Researcher: How can a helical binder grip a surface where exposed aromatic rings lie among acidic side chains? The target is a Corynebacterium pentapeptide repeat-containing protein: MYKQTPDTWFQEFAGRDISGKDFSGYDLTGINLEASICRGCSFRGAMLAWAILHNAYMKPVIASSEQLAHCEGFEADASEAVGMSL

The starting minibinder has 67 residues: MLERLKSMLLSDEFYDGMELIEYYYNNDEITTPEIFAISQDLNPENKKIFGEFIRKMVYRKRKRLAQ

In silico complex, binder last:
Amino acid sequence: MYKQTPDTWFQEFAGRDISGKDFSGYDLTGINLEASICRGCSFRGAMLAWAILHNAYMKPVIASSEQLAHCEGFEADASEAVGMSL
Amino acid sequence: MLERLKSMLLSDEFYDGMELIEYYYNNDEITTPEIFAISQDLNPENKKIFGEFIRKMVYRKRKRLAQ
């Protein structure tokens, strides 16, 4: 179902600029993206449950509001344009 | 399997349930979407504990396989 996730990803990205990275279709359960810059990243079809998003820059990204709501630390603000991109 | 695990997580067998989940996870017998689904009815305190456990569980398996 999900693409095989490289073992190094789970600690590699916190605090880093990973803008534009395509995470589509990966199982990212529990991944640490704290304080990362994820502008333009795609999470289409990815499993994000328990991912850590504290202080991450997530605008804009390709993701559903439901995916992001299952993460820790994501600021859910219905007035913001989250998950909007083609 | 999933019904029993969910029942354990909602009872005084919560920590035993988490250990059994890790056993199945390490043997590729339960998937992360299945683990997520059976955790949805946990109270807020146990959801926090469970999330921390799952993150450590995933890290332990990945570290073991990276050798």
């Amino acid at each position: 179902m999900y693409k095989q996730t490289p073992d190094t990803w789970f600690q590699e990205f916190a605090g880093r600029d990973i803008s534009g990275k395509d995470f589509s279709g990966y199982d990212l359960t529990g991944i640490n993206l704290e304080a990362s810059i994820c502008r333009g990243c795609s999470f289409r079809g990815a499993m994000l449950a328990w991912a850590i998003l504290h202080n991450a820059y997530m605008k804009p990204v390709i993701a559903s509001s439901e995916q992001l709501a299952h993460c820790e630390g994501f600021e859910a603000d219905a007035s913001e344009a989250v998950g909007m991109s083609l | 399997m999933l019904e029993r695990l969910k029942s354990m997580l909602l009872s005084d067998e919560f920590y035993d349930g988490m250990e059994l989940i890790e056993y199945y996870y390490n043997n590729d017998e339960i998937t992360t979407p299945e683990i997520f689904a059976i955790s949805q009815d946990l109270n807020p305190e146990n959801k926090k504990i469970f999330g921390e456990f799952i993150r450590k569980m995933v890290y332990r398996k990945r570290k073991r396989l990276a050798q």

Modeller: Every structure and binding effect here is computed, not measured. Each variant is built on and compared with the reference, the best design so far. Edited residues belong to the binder, and the partners they touch belong to the target.

Researcher: Val58, in helix 4, rests against target Phe10. What is the predicted impact of p.Val58Tyr?

Modeller: Predicted binding strength decreases. No reliable pose emerges; perhaps the ring is too bulky here.

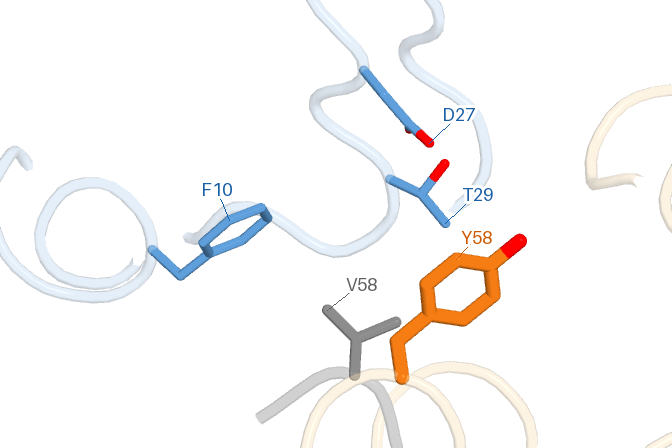
The p.Val58Tyr edit near target Phe10, Asp27 and Thr29, with the old side chain gray, the new orange and target residues blue. These views use one predicted model apiece and draw its polar contacts as dashes; a bond that most other predictions lack is treated as absent in the text.

Researcher: In helix 4, Phe50 touches Trp50. Arg55 touches Gly30, Trp50 and Ile52, hydrogen-bonds to Trp50's backbone and pairs with Glu72. How would binding shift with p.Phe50Val+p.Arg55Val?

Modeller: It is predicted to weaken greatly, leaving placement uncertain. Valines probably cannot replace the aromatic contact or salt bridge.

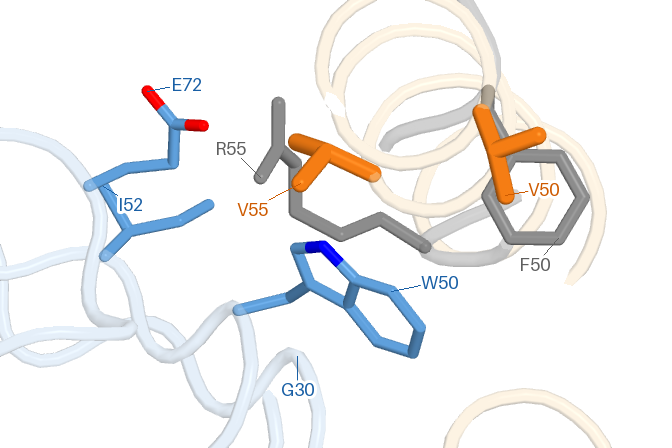
Edits p.Phe50Val+p.Arg55Val near target Gly30, Trp50, Ile52 and Glu72.

Researcher: In helix 3, Thr32 hydrogen-bonds to Asp27 and touches Thr29, while Phe36 meets Met47, Ala49, Trp50 and His70. Helix 4's Tyr59 touches Gln11. What's the outcome of p.Thr32Val+p.Phe36Trp+p.Tyr59Phe?

Modeller: A predicted improvement, making this the reference. Val32 lies against Thr29 and Met47, Trp36 touches Trp50 and hydrogen-bonds to His70, and Phe59 meets Phe10. Binder Arg62 gains a salt bridge to Asp27. Better nonpolar packing may help, though no edit can be credited alone.

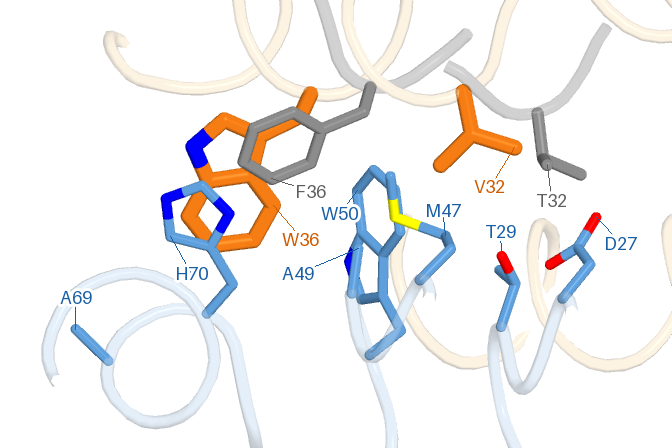
Edits p.Thr32Val+p.Phe36Trp near target Thr29, Met47, Trp50 and His70.

Researcher: Trp36 now bonds to His70, and Arg55 still pairs with Glu72. True or false: p.Trp36Leu+p.Arg55Tyr is predicted to bind less tightly.

Modeller: True, much less tightly in the prediction, with no dependable pose. Removing both polar interactions is a plausible cause.

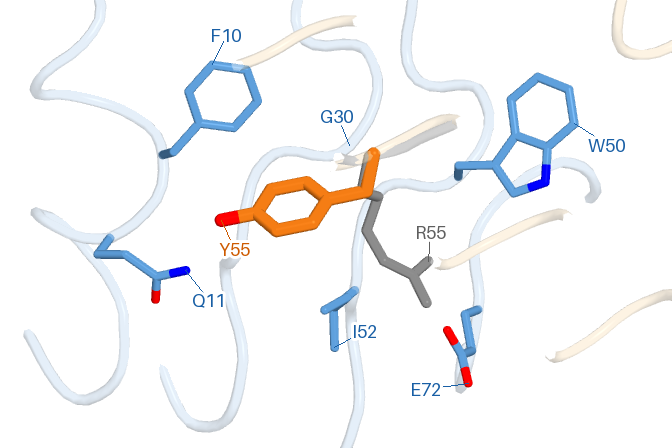
The p.Arg55Tyr edit, overlaid on the reference pose, near target Trp50, Ile52 and Glu72.

Researcher: Helix 3's Ser39 grazes Trp50, and helix 4's Leu65 grazes Gln4. Arg62 touches Thr5, Asp7 and Phe10, pairs with Asp27 and bonds to the backbone of Asp27 and Thr29. Is p.Ser39Leu+p.Arg62His+p.Leu65Met beneficial?

Modeller: No, it is modelled as strongly detrimental, and the arrangement is unresolved. Histidine may lack arginine's reach, but the other edits could contribute.

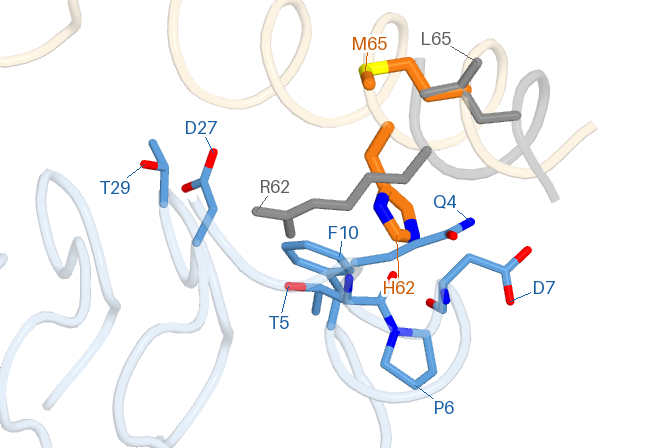
Edits p.Arg62His+p.Leu65Met near target Gln4, Asp7, Phe10 and Asp27.

Researcher: Val58 now touches Phe10 and Thr29, while Arg62 sits by Asp7 and Asp27. Should p.Val58Met+p.Arg62Glu keep, gain or lose binding?

Modeller: Expect a large loss. No convincing complex forms, possibly because those aspartates repel glutamate.

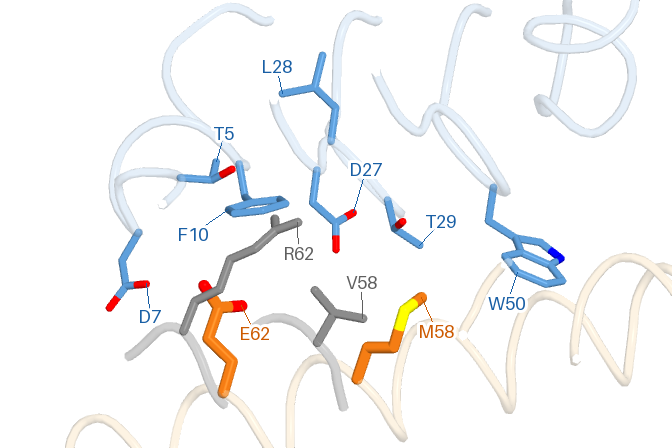
Edits p.Val58Met+p.Arg62Glu near target Asp7, Phe10, Asp27 and Thr29.

Researcher: Val32 contacts Thr29 and Met47, Val58 contacts Phe10 and Thr29, and Ala66, late in helix 4, contacts Asp7. What is the impact of p.Val32Ser+p.Val58Arg+p.Ala66His?

Modeller: Computed binding strength decreases. Ser32 and Arg58 hydrogen-bond to Asp27 and Thr29, and His66 to Asp7. However, Arg58 takes over Arg62's salt bridge to Asp27, and Trp36 loses its bond to His70. The new polar contacts may not repay the cost of shedding water.

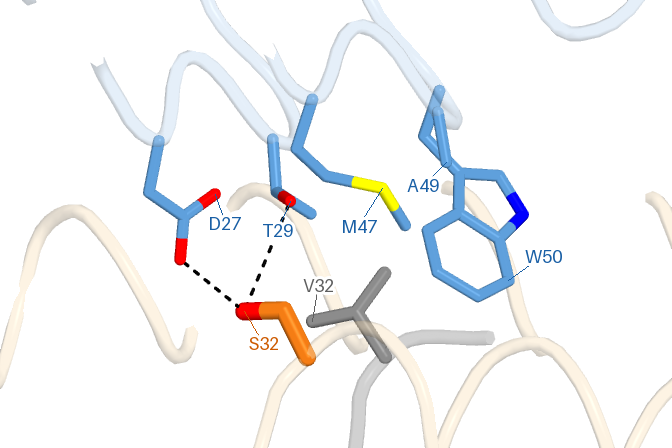
The p.Val32Ser edit near target Asp27, Thr29 and Met47.

Researcher: With Trp36 against Trp50 and His70, and Ala66 against Asp7, how would p.Trp36Leu+p.Ala66Gln shift binding?

Modeller: It is expected to weaken. Both positions keep their neighbours, but leucine cannot hydrogen-bond to His70, which may explain the decline.

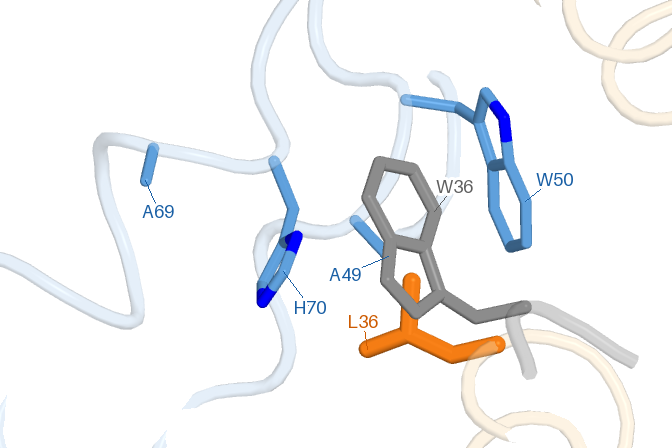
The p.Trp36Leu edit near target Trp50 and His70.

Researcher: Phe50 leans on Trp50, and Val58 on Phe10 and Thr29. What comes of p.Phe50Asn+p.Val58Ala?

Modeller: A reduction in predicted binding. Asn50 only skims Trp50, Ala58 loses Phe10, and binder Ile35 also leaves Trp50. Smaller side chains probably cover these rings less well.

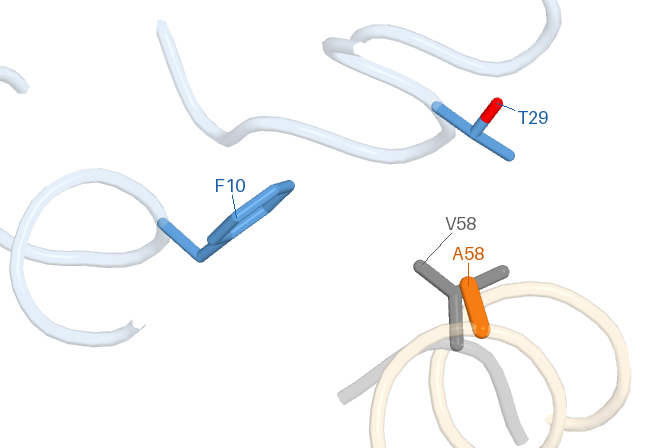
The p.Val58Ala edit near target Phe10 and Thr29.

Researcher: Arg55 pairs with Glu72, while Lys63, on the same helix, brushes Asp7. True or false: p.Arg55Asp+p.Lys63Glu lowers predicted affinity.

Modeller: True, sharply, with no trustworthy pose. Putting acids near target acids probably turns attraction into repulsion.

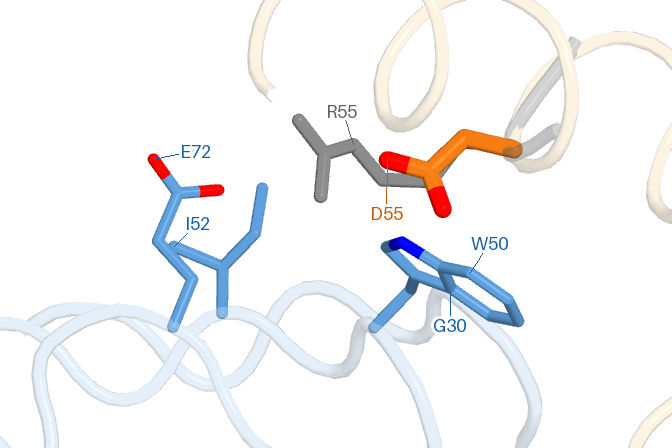
The p.Arg55Asp edit, overlaid on the reference pose, near target Trp50 and Glu72.

Researcher: Helix 3's Ile35 touches Trp50, Arg55 links Trp50's backbone and Glu72, and Phe59 touches Phe10. Can p.Ile35Val+p.Arg55Lys+p.Phe59Leu be considered beneficial?

Modeller: No, it is predicted to be very detrimental, and its contacts are uncertain. Lysine keeps the charge, so arginine's hydrogen-bonding geometry may matter, although the two smaller nonpolar residues could also be responsible.

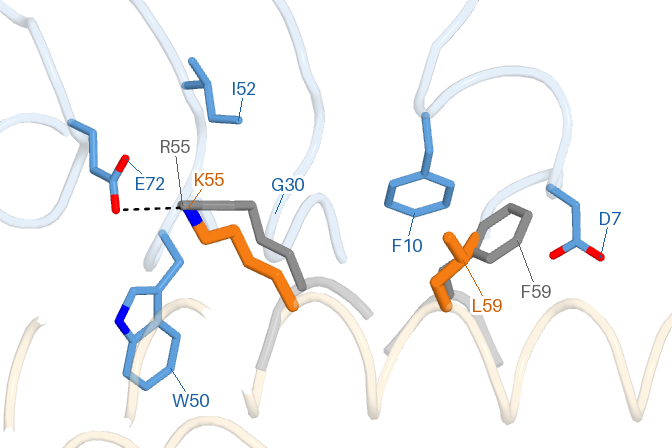
Edits p.Arg55Lys+p.Phe59Leu near target Phe10, Trp50 and Glu72.

Researcher: Arg55 also lies along Gly30 and Ile52, and Val58 along Phe10 and Thr29. Would p.Arg55Tyr+p.Val58Gly keep, gain or lose binding?

Modeller: It is expected to lose heavily, with no settled placement. Tyrosine cannot form the salt bridge, and glycine may loosen both packing and helix.

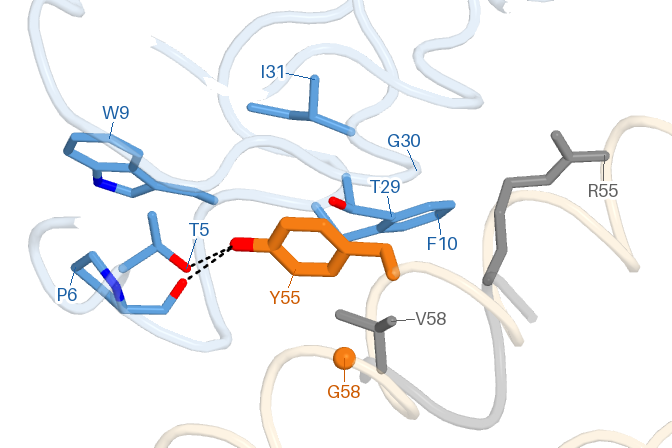
Edits p.Arg55Tyr+p.Val58Gly near target Phe10, Thr29 and Gly30.

Researcher: Arg62 combines packing around Thr5, Asp7 and Phe10 with bonds to Asp27 and Thr29. What does p.Arg62Met do?

Modeller: Predicted binding is essentially unaffected, so the reference stays. Met62 retains Thr5, Asp7 and Phe10 without the polar bonds, suggesting that a long, flexible side chain suffices.

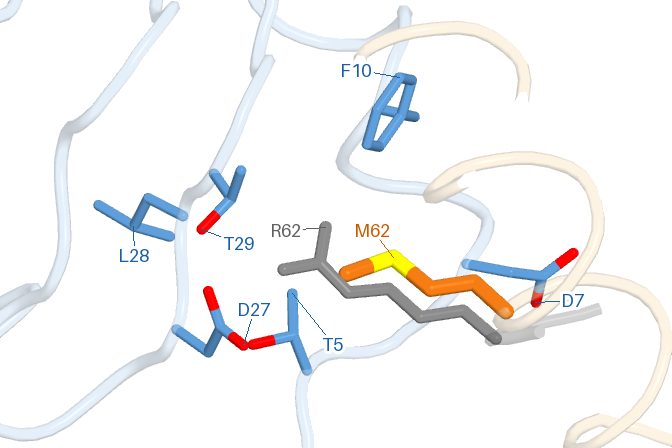
The p.Arg62Met edit near target Thr5, Asp7, Phe10 and Asp27.

Researcher: Helix 4's Ile54 contacts Trp50, and Arg62 pairs with Asp27. How would binding respond to p.Ile54Gln+p.Arg62Glu?

Modeller: Modelled binding weakens greatly, without a credible pose. Reversing the charge may cost more than removing it, and glutamine may suit Trp50 poorly.

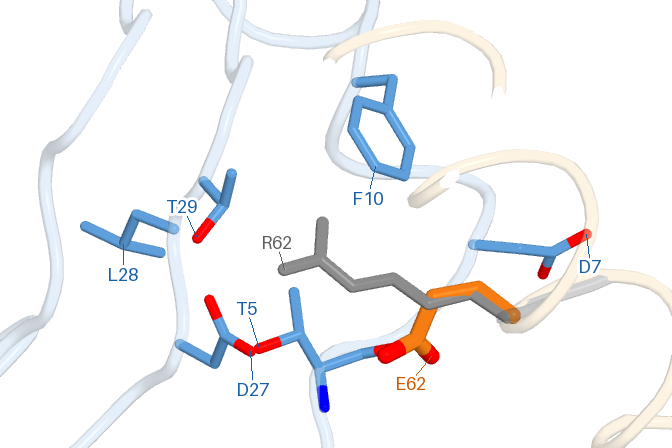
The p.Arg62Glu edit, overlaid on the reference pose, near target Asp7 and Asp27.

Researcher: Ile35 sits against Trp50, and Lys63 hardly reaches Asp7. What's the outcome of p.Ile35Leu+p.Lys63Tyr?

Modeller: A computed improvement, and both edits join the reference. Leu35 still meets Trp50 and Tyr63 only brushes Asp7, so the contacts don't explain the gain.

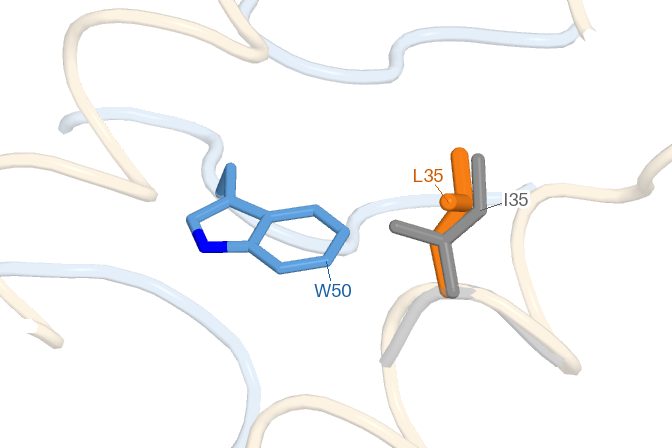
The p.Ile35Leu edit beside target Trp50.

Researcher: Gly17, in helix 2, has no lasting target contact. True or false: p.Gly17Ala is expected to bind less tightly.

Modeller: True, predicted binding falls. Ala17 likewise has no steady partner. Binder Arg55 loses a contact with Phe10, but the connection is unclear.

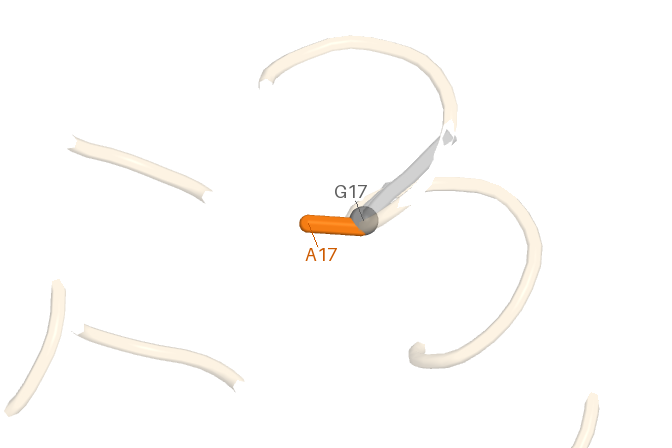
The p.Gly17Ala edit, with no target residue close enough to draw.

Researcher: Gly51, in helix 4, just skims Trp50. Is p.Gly51Ala beneficial?

Modeller: Yes, it is predicted to be, and it enters the reference. Contact with Trp50 remains marginal, so alanine may instead act by steadying this helix.

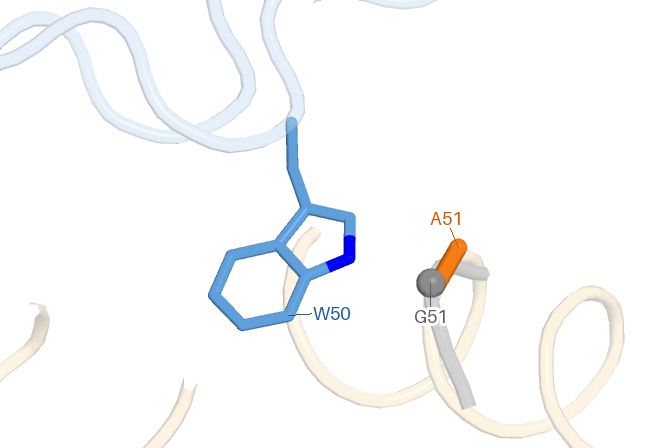
The p.Gly51Ala edit beside target Trp50.

Researcher: Val32 now touches Thr29, Met47 and Trp50, Trp36 meets Trp50 and His70, and Phe59 meets Phe10. Should p.Val32Asn+p.Trp36Gln+p.Phe59Tyr keep, gain or lose binding?

Modeller: A large loss is predicted. Asn32 hydrogen-bonds to Asp27 and Thr29 but gives up Met47 and Trp50, Gln36 bonds to His70, and Tyr59 trades Phe10 for Gln11. Hydrogen bonds apparently cannot substitute for nonpolar surface here.

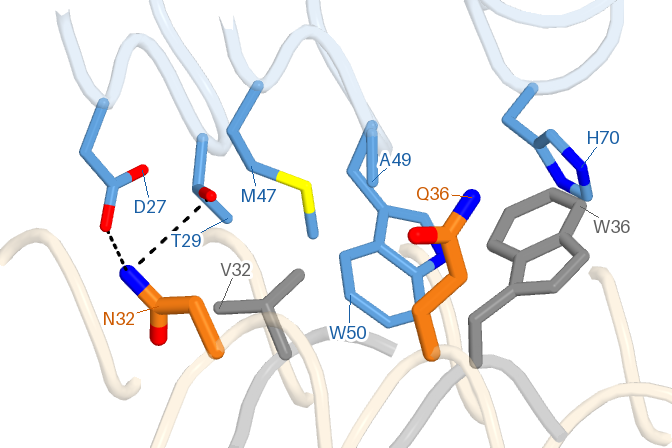
Edits p.Val32Asn+p.Trp36Gln near target Asp27, Thr29, Trp50 and His70.

Researcher: Which design is best overall?

Modeller: The one carrying p.Thr32Val+p.Ile35Leu+p.Phe36Trp+p.Gly51Ala+p.Tyr59Phe+p.Lys63Tyr, with a confidently modelled interface and far better predicted binding than the start: MLERLKSMLLSDEFYDGMELIEYYYNNDEITVPELWAISQDLNPENKKIFAEFIRKMVFRKRYRLAQ

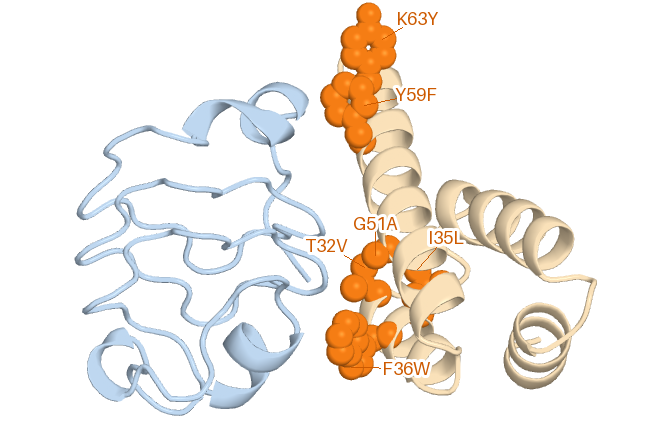
The final complex, with the target pale blue, the binder pale orange and side chains differing from the start as orange spheres.

Researcher: What does this target want from a binder?

Modeller: The predictions favor nonpolar cover from helices 3 and 4. Binder Val32, Leu35, Trp36, Phe50 and Ile54 surround target Trp50, with Trp36 also bonding to target His70. Binder Phe59 covers target Phe10, while the compact Val32 and Val58 meet target Thr29. Alanine is preferred to glycine at binder position 51, but not at 17.

They also favor binder Arg55, linking target Glu72 and the Trp50 backbone, and a long side chain, arginine or methionine, at 62. They argue against replacing Arg55, placing acids at 55 or 62, making 32 polar, shrinking 36 or resizing 58, although most of those warnings come from combined edits.